The target is the preprotein translocase subunit SecB from Bacillales.

Target sequence: MERPVISFQKYEILNIDYKKVNEQAIEKADISTEVSVGISEGLEAGKVEIDVSSSDPINNRIIKVKVRGLFIINDKSDIEKIKLFLAQNGTAMLYPYVRGIVSMVSALDSETSILLPTINTTK

Starting minibinder sequence: MKSPLAYLFLEQKIGSAPEEKRKEIEEAMDKHPDEDSPEFLAELFDRFFGLKFYYDGDYLFFYAPIN

In silico complex, binder last:
């Protein structure tokens, strides 16, 4: 039985920030997503961090969520392969949790929730 | 603090690069007194390969492109 290149262990919420702002403080709706992938010096552990910021001018709020996924690296043969799998597969495994958190938080005091778009992790 | 992983990764990228790029990178490394510092290596990765990274003392982090 072949082992996967990376194995998802767990995730951690690093930050959830919900802030109401004054009317007209936000000029346009925007969702920005940053992804970083980490490889430990021993090539045994991996991290994926997803940092989302959503600016909502309809409800005058800024919602920021940062989440970290922890992974085991099972195939240490190629640093580029590890980086690629964390960036693509690792992000894909972690993103549903971020999407769920943003949706839940935005729905607490609004009739409309924020649903993060599908993420393209290729390249 | 040194990052052996960052240095190893750079050597891997240099080995797959065209000869002219390899010579430019090696020349830049020869001029720098601390060629394996994470800050210098980050500069080389960005300049020659367009890869942005940082090192937190334990993990080497890369920014992953999306879209």
């Amino acid at each position: 039985m072949e082992r996967p290149v990376i194995s998802f262990q767990k995730y951690e919420i690093l930050n959830i920030d919900y802030k109401k702002v004054n009317e007209q403080a936000i000029e346009k709706a925007d969702i920005s997503t940053e992804v970083s992938v980490g490889i430990s010096e021993g090539l045994e552990a991996g991290k994926v961090e997803i940092d989302v910021s959503s600016s909502d001018p309809i409800n005058n709020r800024i919602i920021k969520v940062k989440v970290r996924g922890l992974f085991i690296i099972n195939d240490k043969s190629d640093i580029e392969k590890i980086k690629l799998f964390l960036a693509q597969n690792g992000t894909a495994m972690l993103y549903p949790y971020v999407r769920g958190i943003v949706s839940m938080v935005s729905a607490l005091d609004s009739e409309t929730s924020i649903l993060l778009p599908t993420i393209n992790t290729t390249k | 603090m040194k990052s052996p992983l960052a240095y190893l990764f750079l050597e891997q990228k240099i080995g797959s690069a065209p000869e002219e790029k390899r010579k430019e990178i090696e020349e830049a490394m020869d001029k720098h007194p601390d060629e394996d510092s994470p800050e210098f290596l980050a500069e080389l990765f960005d300049r020659f390969f367009g890869l942005k990274f940082y090192y937190d003392g334990d993990y080497l982090f890369f920014y992953a492109p999306i879209n």

All structures and effects on binding described here come from computation, not from experiment.

## Design 1

Problem: How would predicted binding shift if the starting binder took on L8→R + A64→I?

Solution: It would probably strengthen. Binder position 64, just past the second strand, keeps its backbone hydrogen bond to target V35. Alanine packs only against V35, whereas isoleucine also reaches target V37, A87 and T121. In the first helix, R8 lies against target I79 as leucine did. Filling a largely nonpolar patch is the likelier source of the gain, though neither mutation is tested alone. Both enter the baseline, the best design so far.

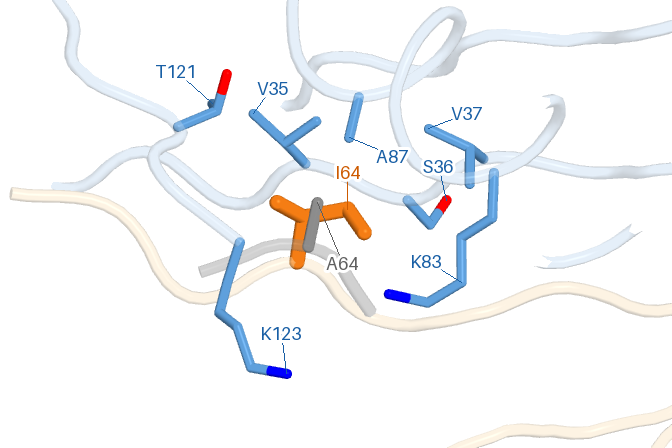
A64→I near target V35, V37, A87 and T121, with the old side chain gray, the new one orange and target residues blue. These views use one predicted model apiece and draw its polar contacts as dashes; the text counts only contacts that most of the models share.

## Design 2

Problem: Would E35→K + Y59→F be expected to tighten or loosen the grip on the target?

Solution: Neither, likely. Binder loop position 35 makes no lasting target contact with either charge. On the second strand, F59 covers the same target surface as tyrosine, G38 to S40 and A45 to K47, suggesting that the hydroxyl adds little. The baseline stays.

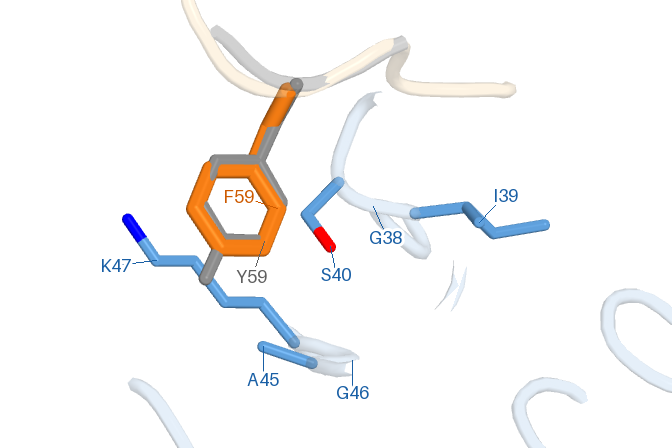
Y59→F beside target G38 to S40 and A45 to K47.

## Design 3

Problem: Does L5→F + H32→A compromise predicted binding relative to the baseline?

Solution: Yes, severely. In the binder's first helix, L5 nestles among target I39, E41, L43 and I79, and its backbone hydrogen-bonds to E41. Phenylalanine keeps that packing and adds S40 but loses the bond, perhaps because the ring shifts the helix. Binder loop position 32 has no stable target contact before or after. Both mutations are dropped.

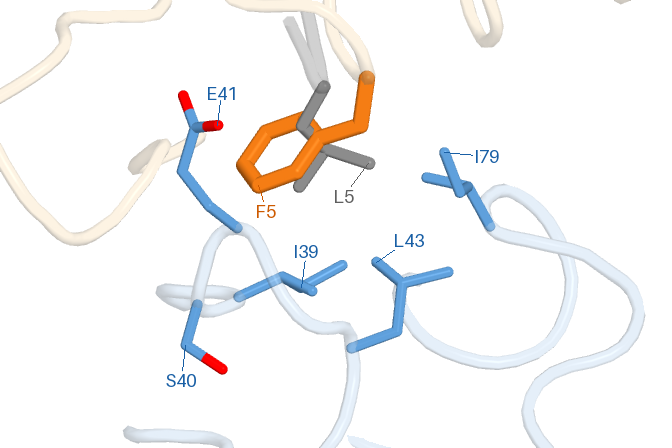
L5→F among target I39, S40, E41, L43 and I79.

## Design 4

Problem: Is L5→F alone a gain, a loss or neutral for predicted binding?

Solution: A loss, though smaller than with H32→A. The ring touches target I39, L43 and I79 but gives up both the packing and the backbone bond with E41. That target residue also loses its hydrogen bond to binder S3 and its packing with binder Y55. Extra bulk seems to unsettle this corner, and the baseline keeps leucine.

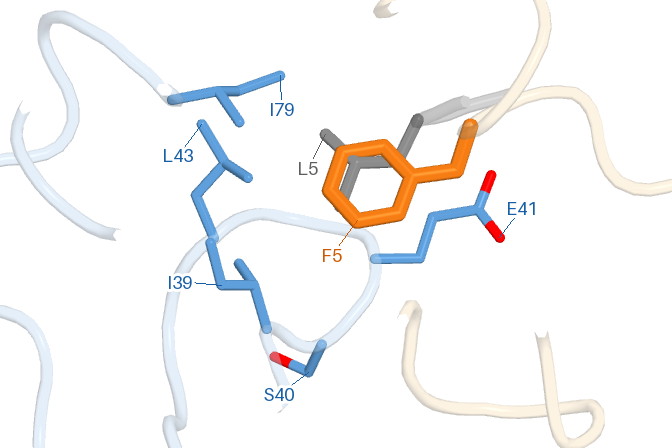
L5→F with target I39, E41, L43 and I79.

## Design 5

Problem: Relative to the baseline, would S3→A + Q12→A be expected to raise or lower binding?

Solution: Neither; it would likely stay about the same. The alanines remove hydrogen bonds from binder S3 to target E41 and from binder Q12 to target D78. Binder K13 trades its salt bridge with target E80 for packing, and binder L5 and Y55 lose some contact, while binder F9 gains target I39 and K83. New packing may offset the losses. Neither mutation is kept.

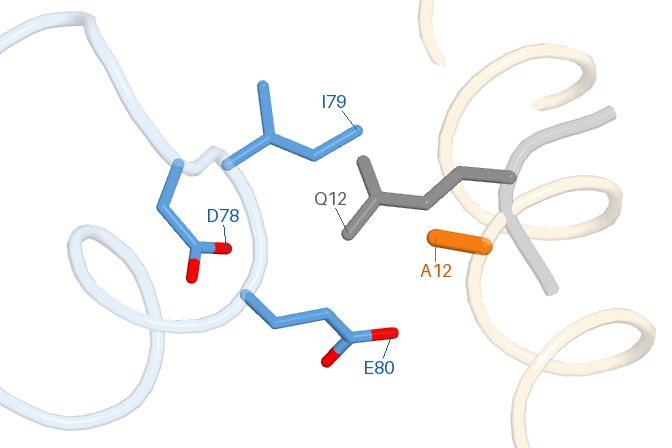
Q12→A beside target D78, I79 and E80.

## Design 6

Problem: How does S3→A + Y55→F affect the computed thermodynamic favourability of binding?

Solution: It is essentially unaffected. Both mutations remove hydroxyls that bond to target E41, and F55, on the binder's first strand, no longer holds any target contact. Binder P4 now packs against E41, and binder Y54 bonds to target S36. The lost bonds appear dispensable, perhaps because water can satisfy an exposed glutamate. The baseline is unchanged.

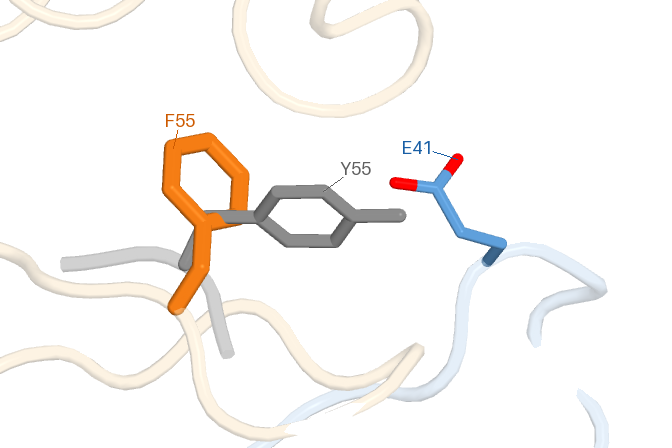
Y55→F next to target E41.

## Design 7

Problem: What would happen to predicted binding if the binder took on N67→Y?

Solution: It would probably not shift. The binder's last residue keeps its backbone hydrogen bond to target N120. Tyrosine adds packing against target T121, T122 and K123, while binder F62 loses touch with target V37. Contact between two potentially mobile chain ends may be worth little. N67 stays.

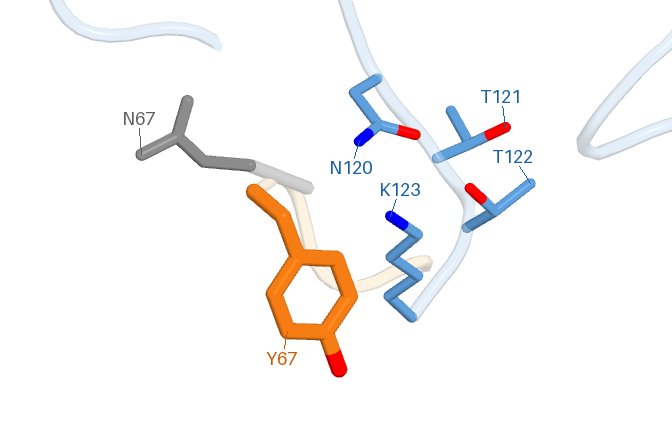
N67→Y alongside target N120 to K123.

## Design 8

Problem: Would L5→R + D58→T tighten or loosen the modelled grip?

Solution: Loosen it, and greatly. Binder R5 keeps its contacts with target E41 but leaves I39, L43 and I79, a greasy cluster ill suited to a charge. In the loop before the binder's second strand, T58 loses aspartate's backbone bond to E41 and only grazes the target. Binder Q12 also lets go of target D78. Either mutation could be responsible, and both are discarded.

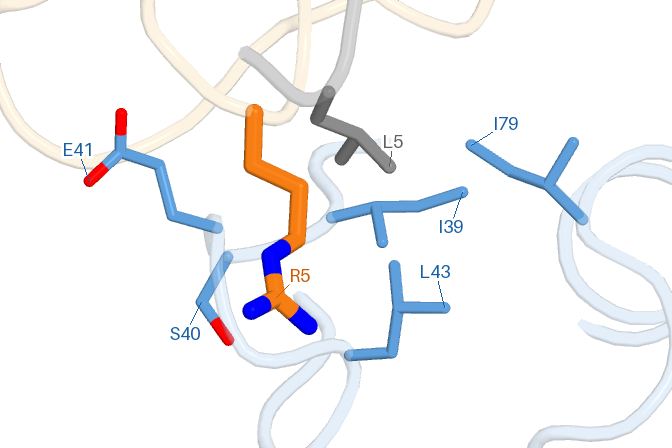
L5→R near target I39, E41, L43 and I79.

## Design 9

Problem: Does K13→Q compromise predicted binding?

Solution: Yes, it does. From the binder's first helix, K13 forms a salt bridge with target E80. Glutamine still hydrogen-bonds to E80 but has no charge. Design 5 tolerates losing the bridge while keeping lysine, so the positive charge nearby may matter more than the exact pairing. K13 is retained.

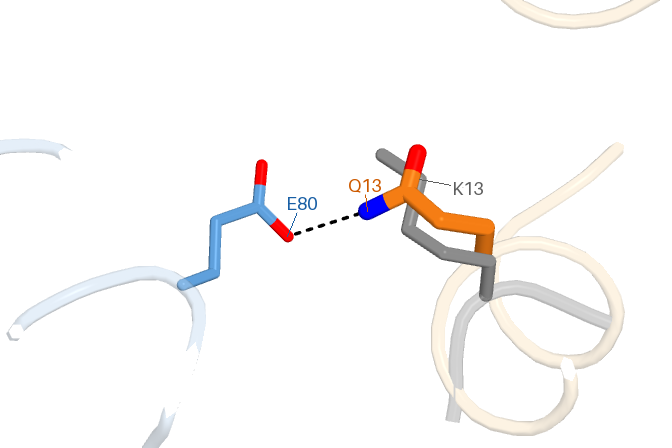
K13→Q facing target E80.

## Design 10

Problem: Is L60→Y + I66→N expected to be a gain, a loss or neutral for binding?

Solution: A large loss. In the binder's tail, I66 packs against target T33, V35 and I119; asparagine exchanges all this for a hydrogen bond to the T33 backbone. On the second strand, Y60 keeps leucine's backbone bond to target I39, but binder Y55 and D58 lose their hold on target E41. Lost hydrophobic packing and a disturbed strand end are both plausible causes. The baseline stands.

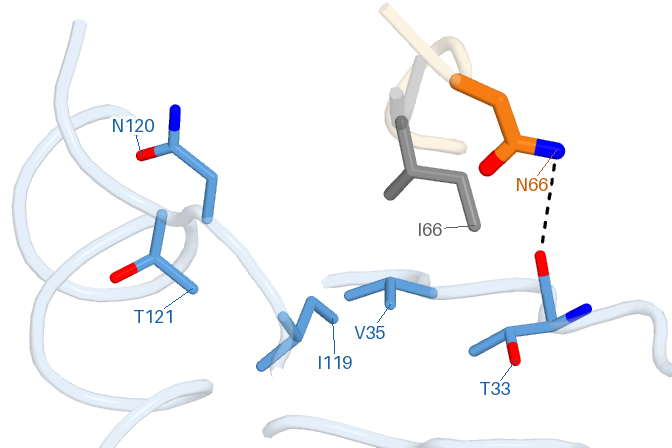
I66→N near target T33, V35 and I119.

## Design 11

Problem: Would Y59→T + F62→N be expected to raise or lower binding?

Solution: Lower it sharply, most likely. Binder T59 hydrogen-bonds to target K47 but no longer covers A45 and G46. Binder N62 keeps the backbone bond to target V37 while losing phenylalanine's packing against V37 and K83. A new salt bridge from binder D58 to target K47 does not compensate. The second strand seems to need its broad rings, though their separate shares are unknown. Both rings stay.

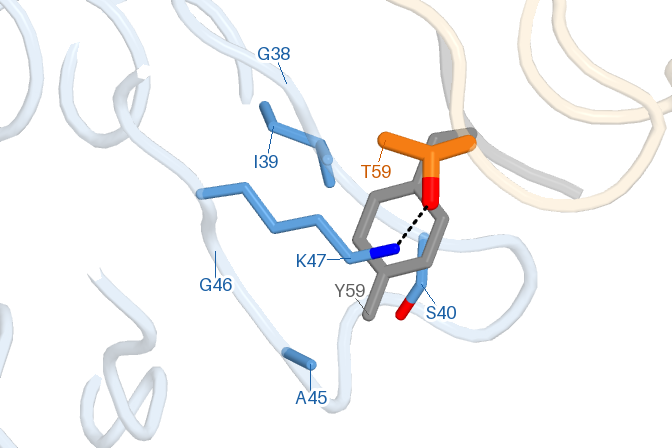
Y59→T over target G38 to S40 and A45 to K47.

## Design 12

Problem: How is the computed favourability of binding affected by Y59→F alone?

Solution: It is about the same. As in design 2, phenylalanine preserves tyrosine's contacts. Target G38 and G46 have no side chains, leaving a flat surface that either ring can plausibly cover. The baseline keeps Y59.

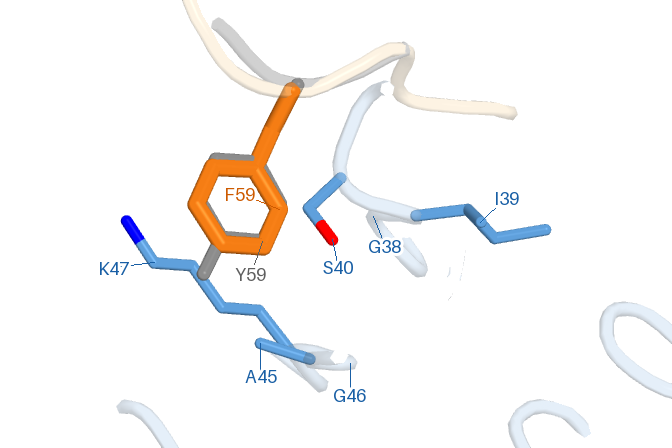
Y59→F against the target surface around G38 and G46.

## Design 13

Problem: How would Y63→L shift predicted binding?

Solution: Probably not at all. Although position 63 lies on the binder's second strand, both tyrosine and leucine only brush target V35 and S36, so there is little packing to lose. The mutation is not carried forward.

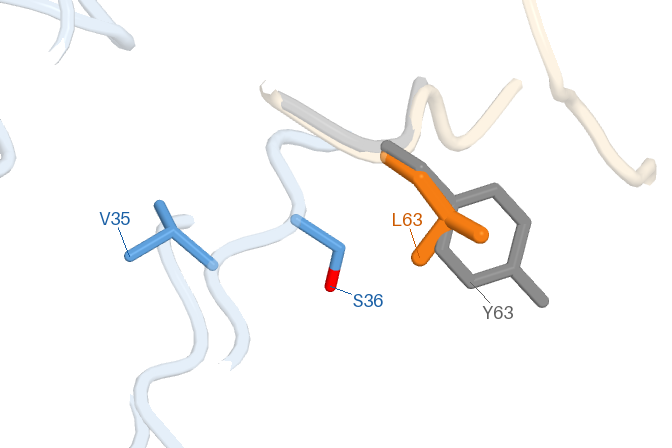
Y63→L near target V35 and S36.

## Design 14

Problem: Would I66→V be predicted to tighten or loosen the grip?

Solution: Neither, likely. The shorter binder side chain loses target T33 but still packs against V35 and I119. Alongside design 10, this suggests that nonpolar contact with those two matters more than reaching T33. I66 remains.

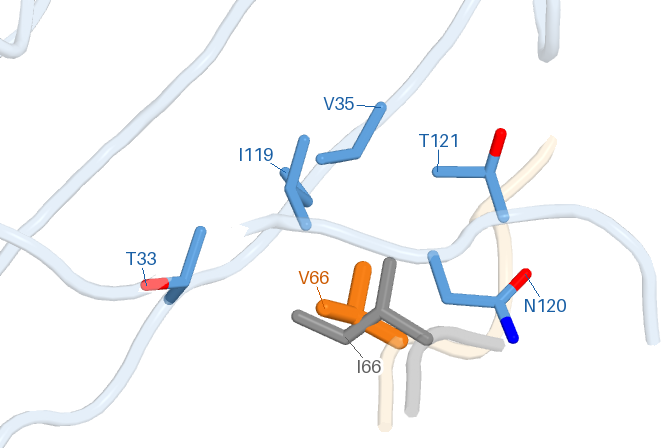
I66→V beside target T33, V35 and I119.

## Design 15

Problem: Does L5→N + L51→P compromise predicted binding?

Solution: Yes, heavily. Binder N5 adds hydrogen bonds to the backbone of target S40 and E41 and still touches L43, but leaves I39 and I79. Binder loop residue 51 loses a faint contact with target K83, and the bond from binder Q12 to target D78 disappears. A polar amide may be costly beside nonpolar residues, or proline may distort the loop. Neither is adopted.

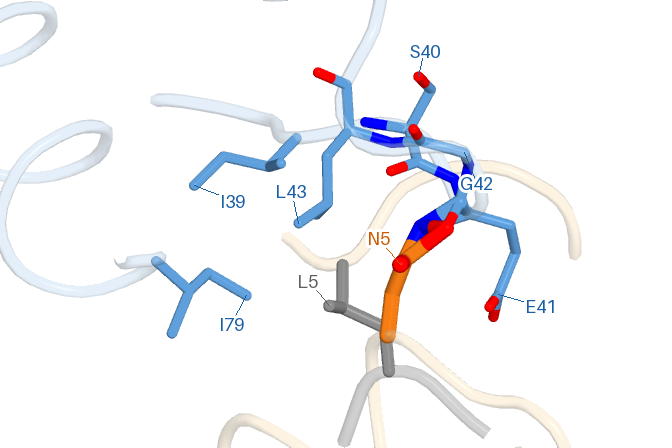
L5→N among target I39 to L43 and I79.

## Design 16

Problem: Does M1→S count as a gain, a loss or neutral for modelled binding?

Solution: A gain. Neither residue at the binder's N-terminus makes lasting contact with the target, and the only change at the interface is that binder Y55 loses its hydrogen bond to target E41. The contacts do not explain this result. S1 joins R8 and I64 in the baseline.

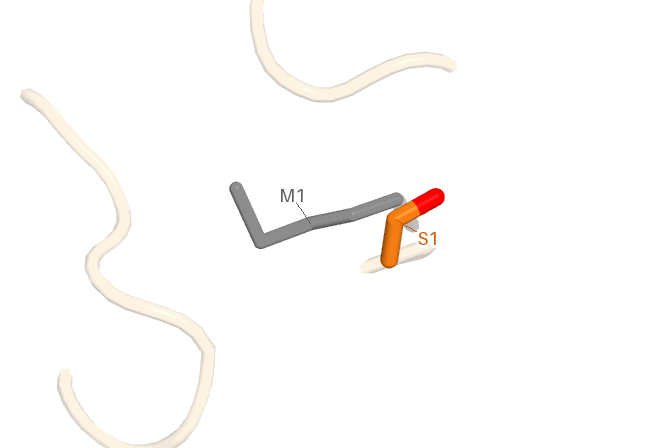
M1→S, with no target residue close enough to be drawn.

## Design 17

Problem: Relative to the baseline, would L5→F + Y59→F be expected to raise or lower binding?

Solution: Lower it by a wide margin, most likely. Binder F5 keeps leucine's packing but again loses the backbone bond to target E41, while F59 keeps tyrosine's contacts. Binder Y55 stops packing against E41, and binder D56 approaches the like-charged target E49. The earlier single mutations point to F5 as the main liability, without accounting for the size of the drop. The baseline holds.

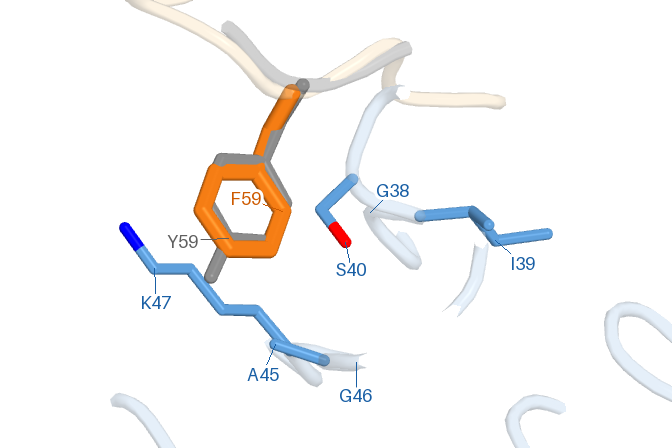
Y59→F with target G38 to S40 and A45 to K47.

## Design 18

Problem: How does L5→V + Y63→H affect the computed favourability of binding?

Solution: It goes up. Binder V5 keeps the backbone bond to target E41 and packs against E41 and L43, though it no longer reaches I39 or I79. Binder H63 hydrogen-bonds to target S36, which tyrosine only skimmed, and binder Y55 regains its bond to E41. A compact nonpolar residue may seat the helix more easily, and histidine suits a serine partner, but the credit cannot be divided. Both enter the baseline.

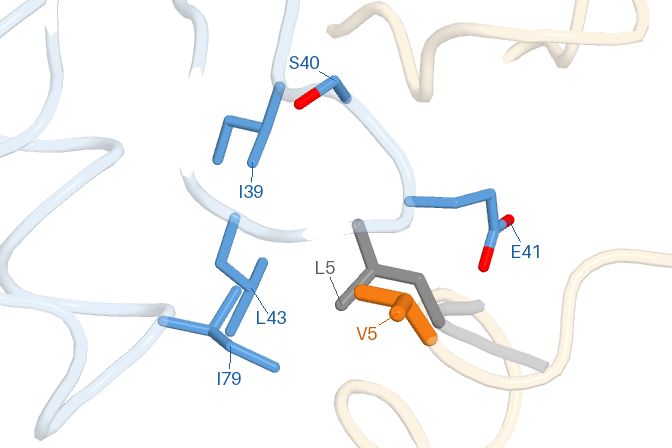
L5→V near target I39, E41, L43 and I79.

## Design 19

Problem: How would predicted binding shift if the binder took on V5→F + Y59→F?

Solution: It would likely weaken a great deal. Binder F5 reaches target I39 and I79 and this time keeps the backbone bond to E41, so losing that bond cannot fully explain phenylalanine's poor showing. F59 packs as tyrosine does. However, binder Y55 releases target E41, binder H63 releases target S36, and binder D56 again nears target E49. The bulk at position 5 plausibly displaces the rest of the binder. Both mutations are dropped.

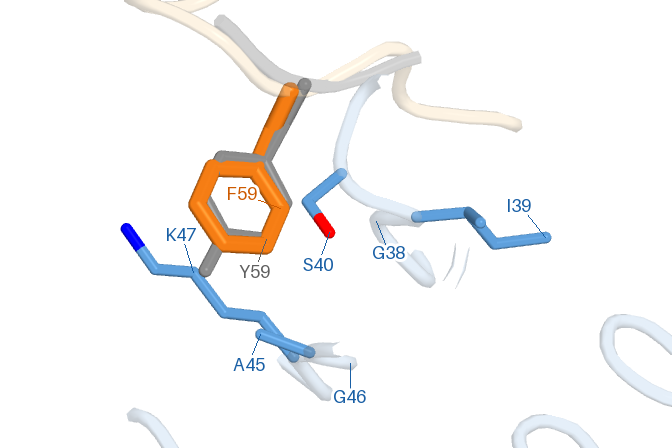
Y59→F beside target G38, S40, G46 and K47.

## What the predictions favor

The best binder overall is design 18, which carries M1→S + L5→V + L8→R + Y63→H + A64→I. Its modelled interface is confident, and it is predicted to bind far better than the starting binder.

Final sequence: SKSPVAYRFLEQKIGSAPEEKRKEIEEAMDKHPDEDSPEFLAELFDRFFGLKFYYDGDYLFFHIPIN

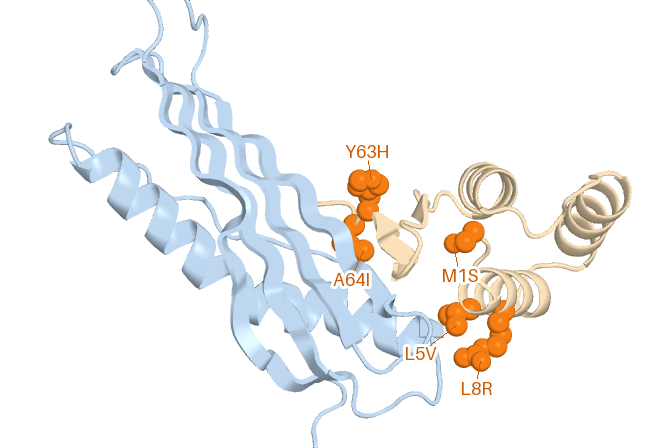
The final complex, with the target pale blue, the binder pale orange and side chains that differ from the start as orange spheres.

The modelled interface rests on an extended strand, in which binder positions 58, 60, 62 and 64 form backbone hydrogen bonds with target E41, I39, V37 and V35. Along it, the predictions favor aromatic rings at 59, over target G38 and G46, and at 62, against target K83. They also favor isoleucine at 64, reaching target V37, A87 and T121, and isoleucine or valine at 66, against target V35 and I119. Histidine at 63 offers target S36 a hydrogen bond. Apart from the tolerated swaps at 59 and 66, these preferences come from paired mutations and are less certain.

On the binder's first helix, the predictions favor a modest aliphatic residue, valine or leucine, at position 5 beside target E41 and L43, and a positive charge at 13 near target E80. Serine at position 1 is also favored, for reasons the contacts do not reveal. The hydroxyls of binder S3, Y55 and Y59 appear optional.

The predictions argue against phenylalanine at binder position 5 and against removing the charge at 13. With less certainty, they also argue against polar or charged residues at 5 and against trading the packing at 59, 62 or 66 for small polar side chains, even when those make new hydrogen bonds.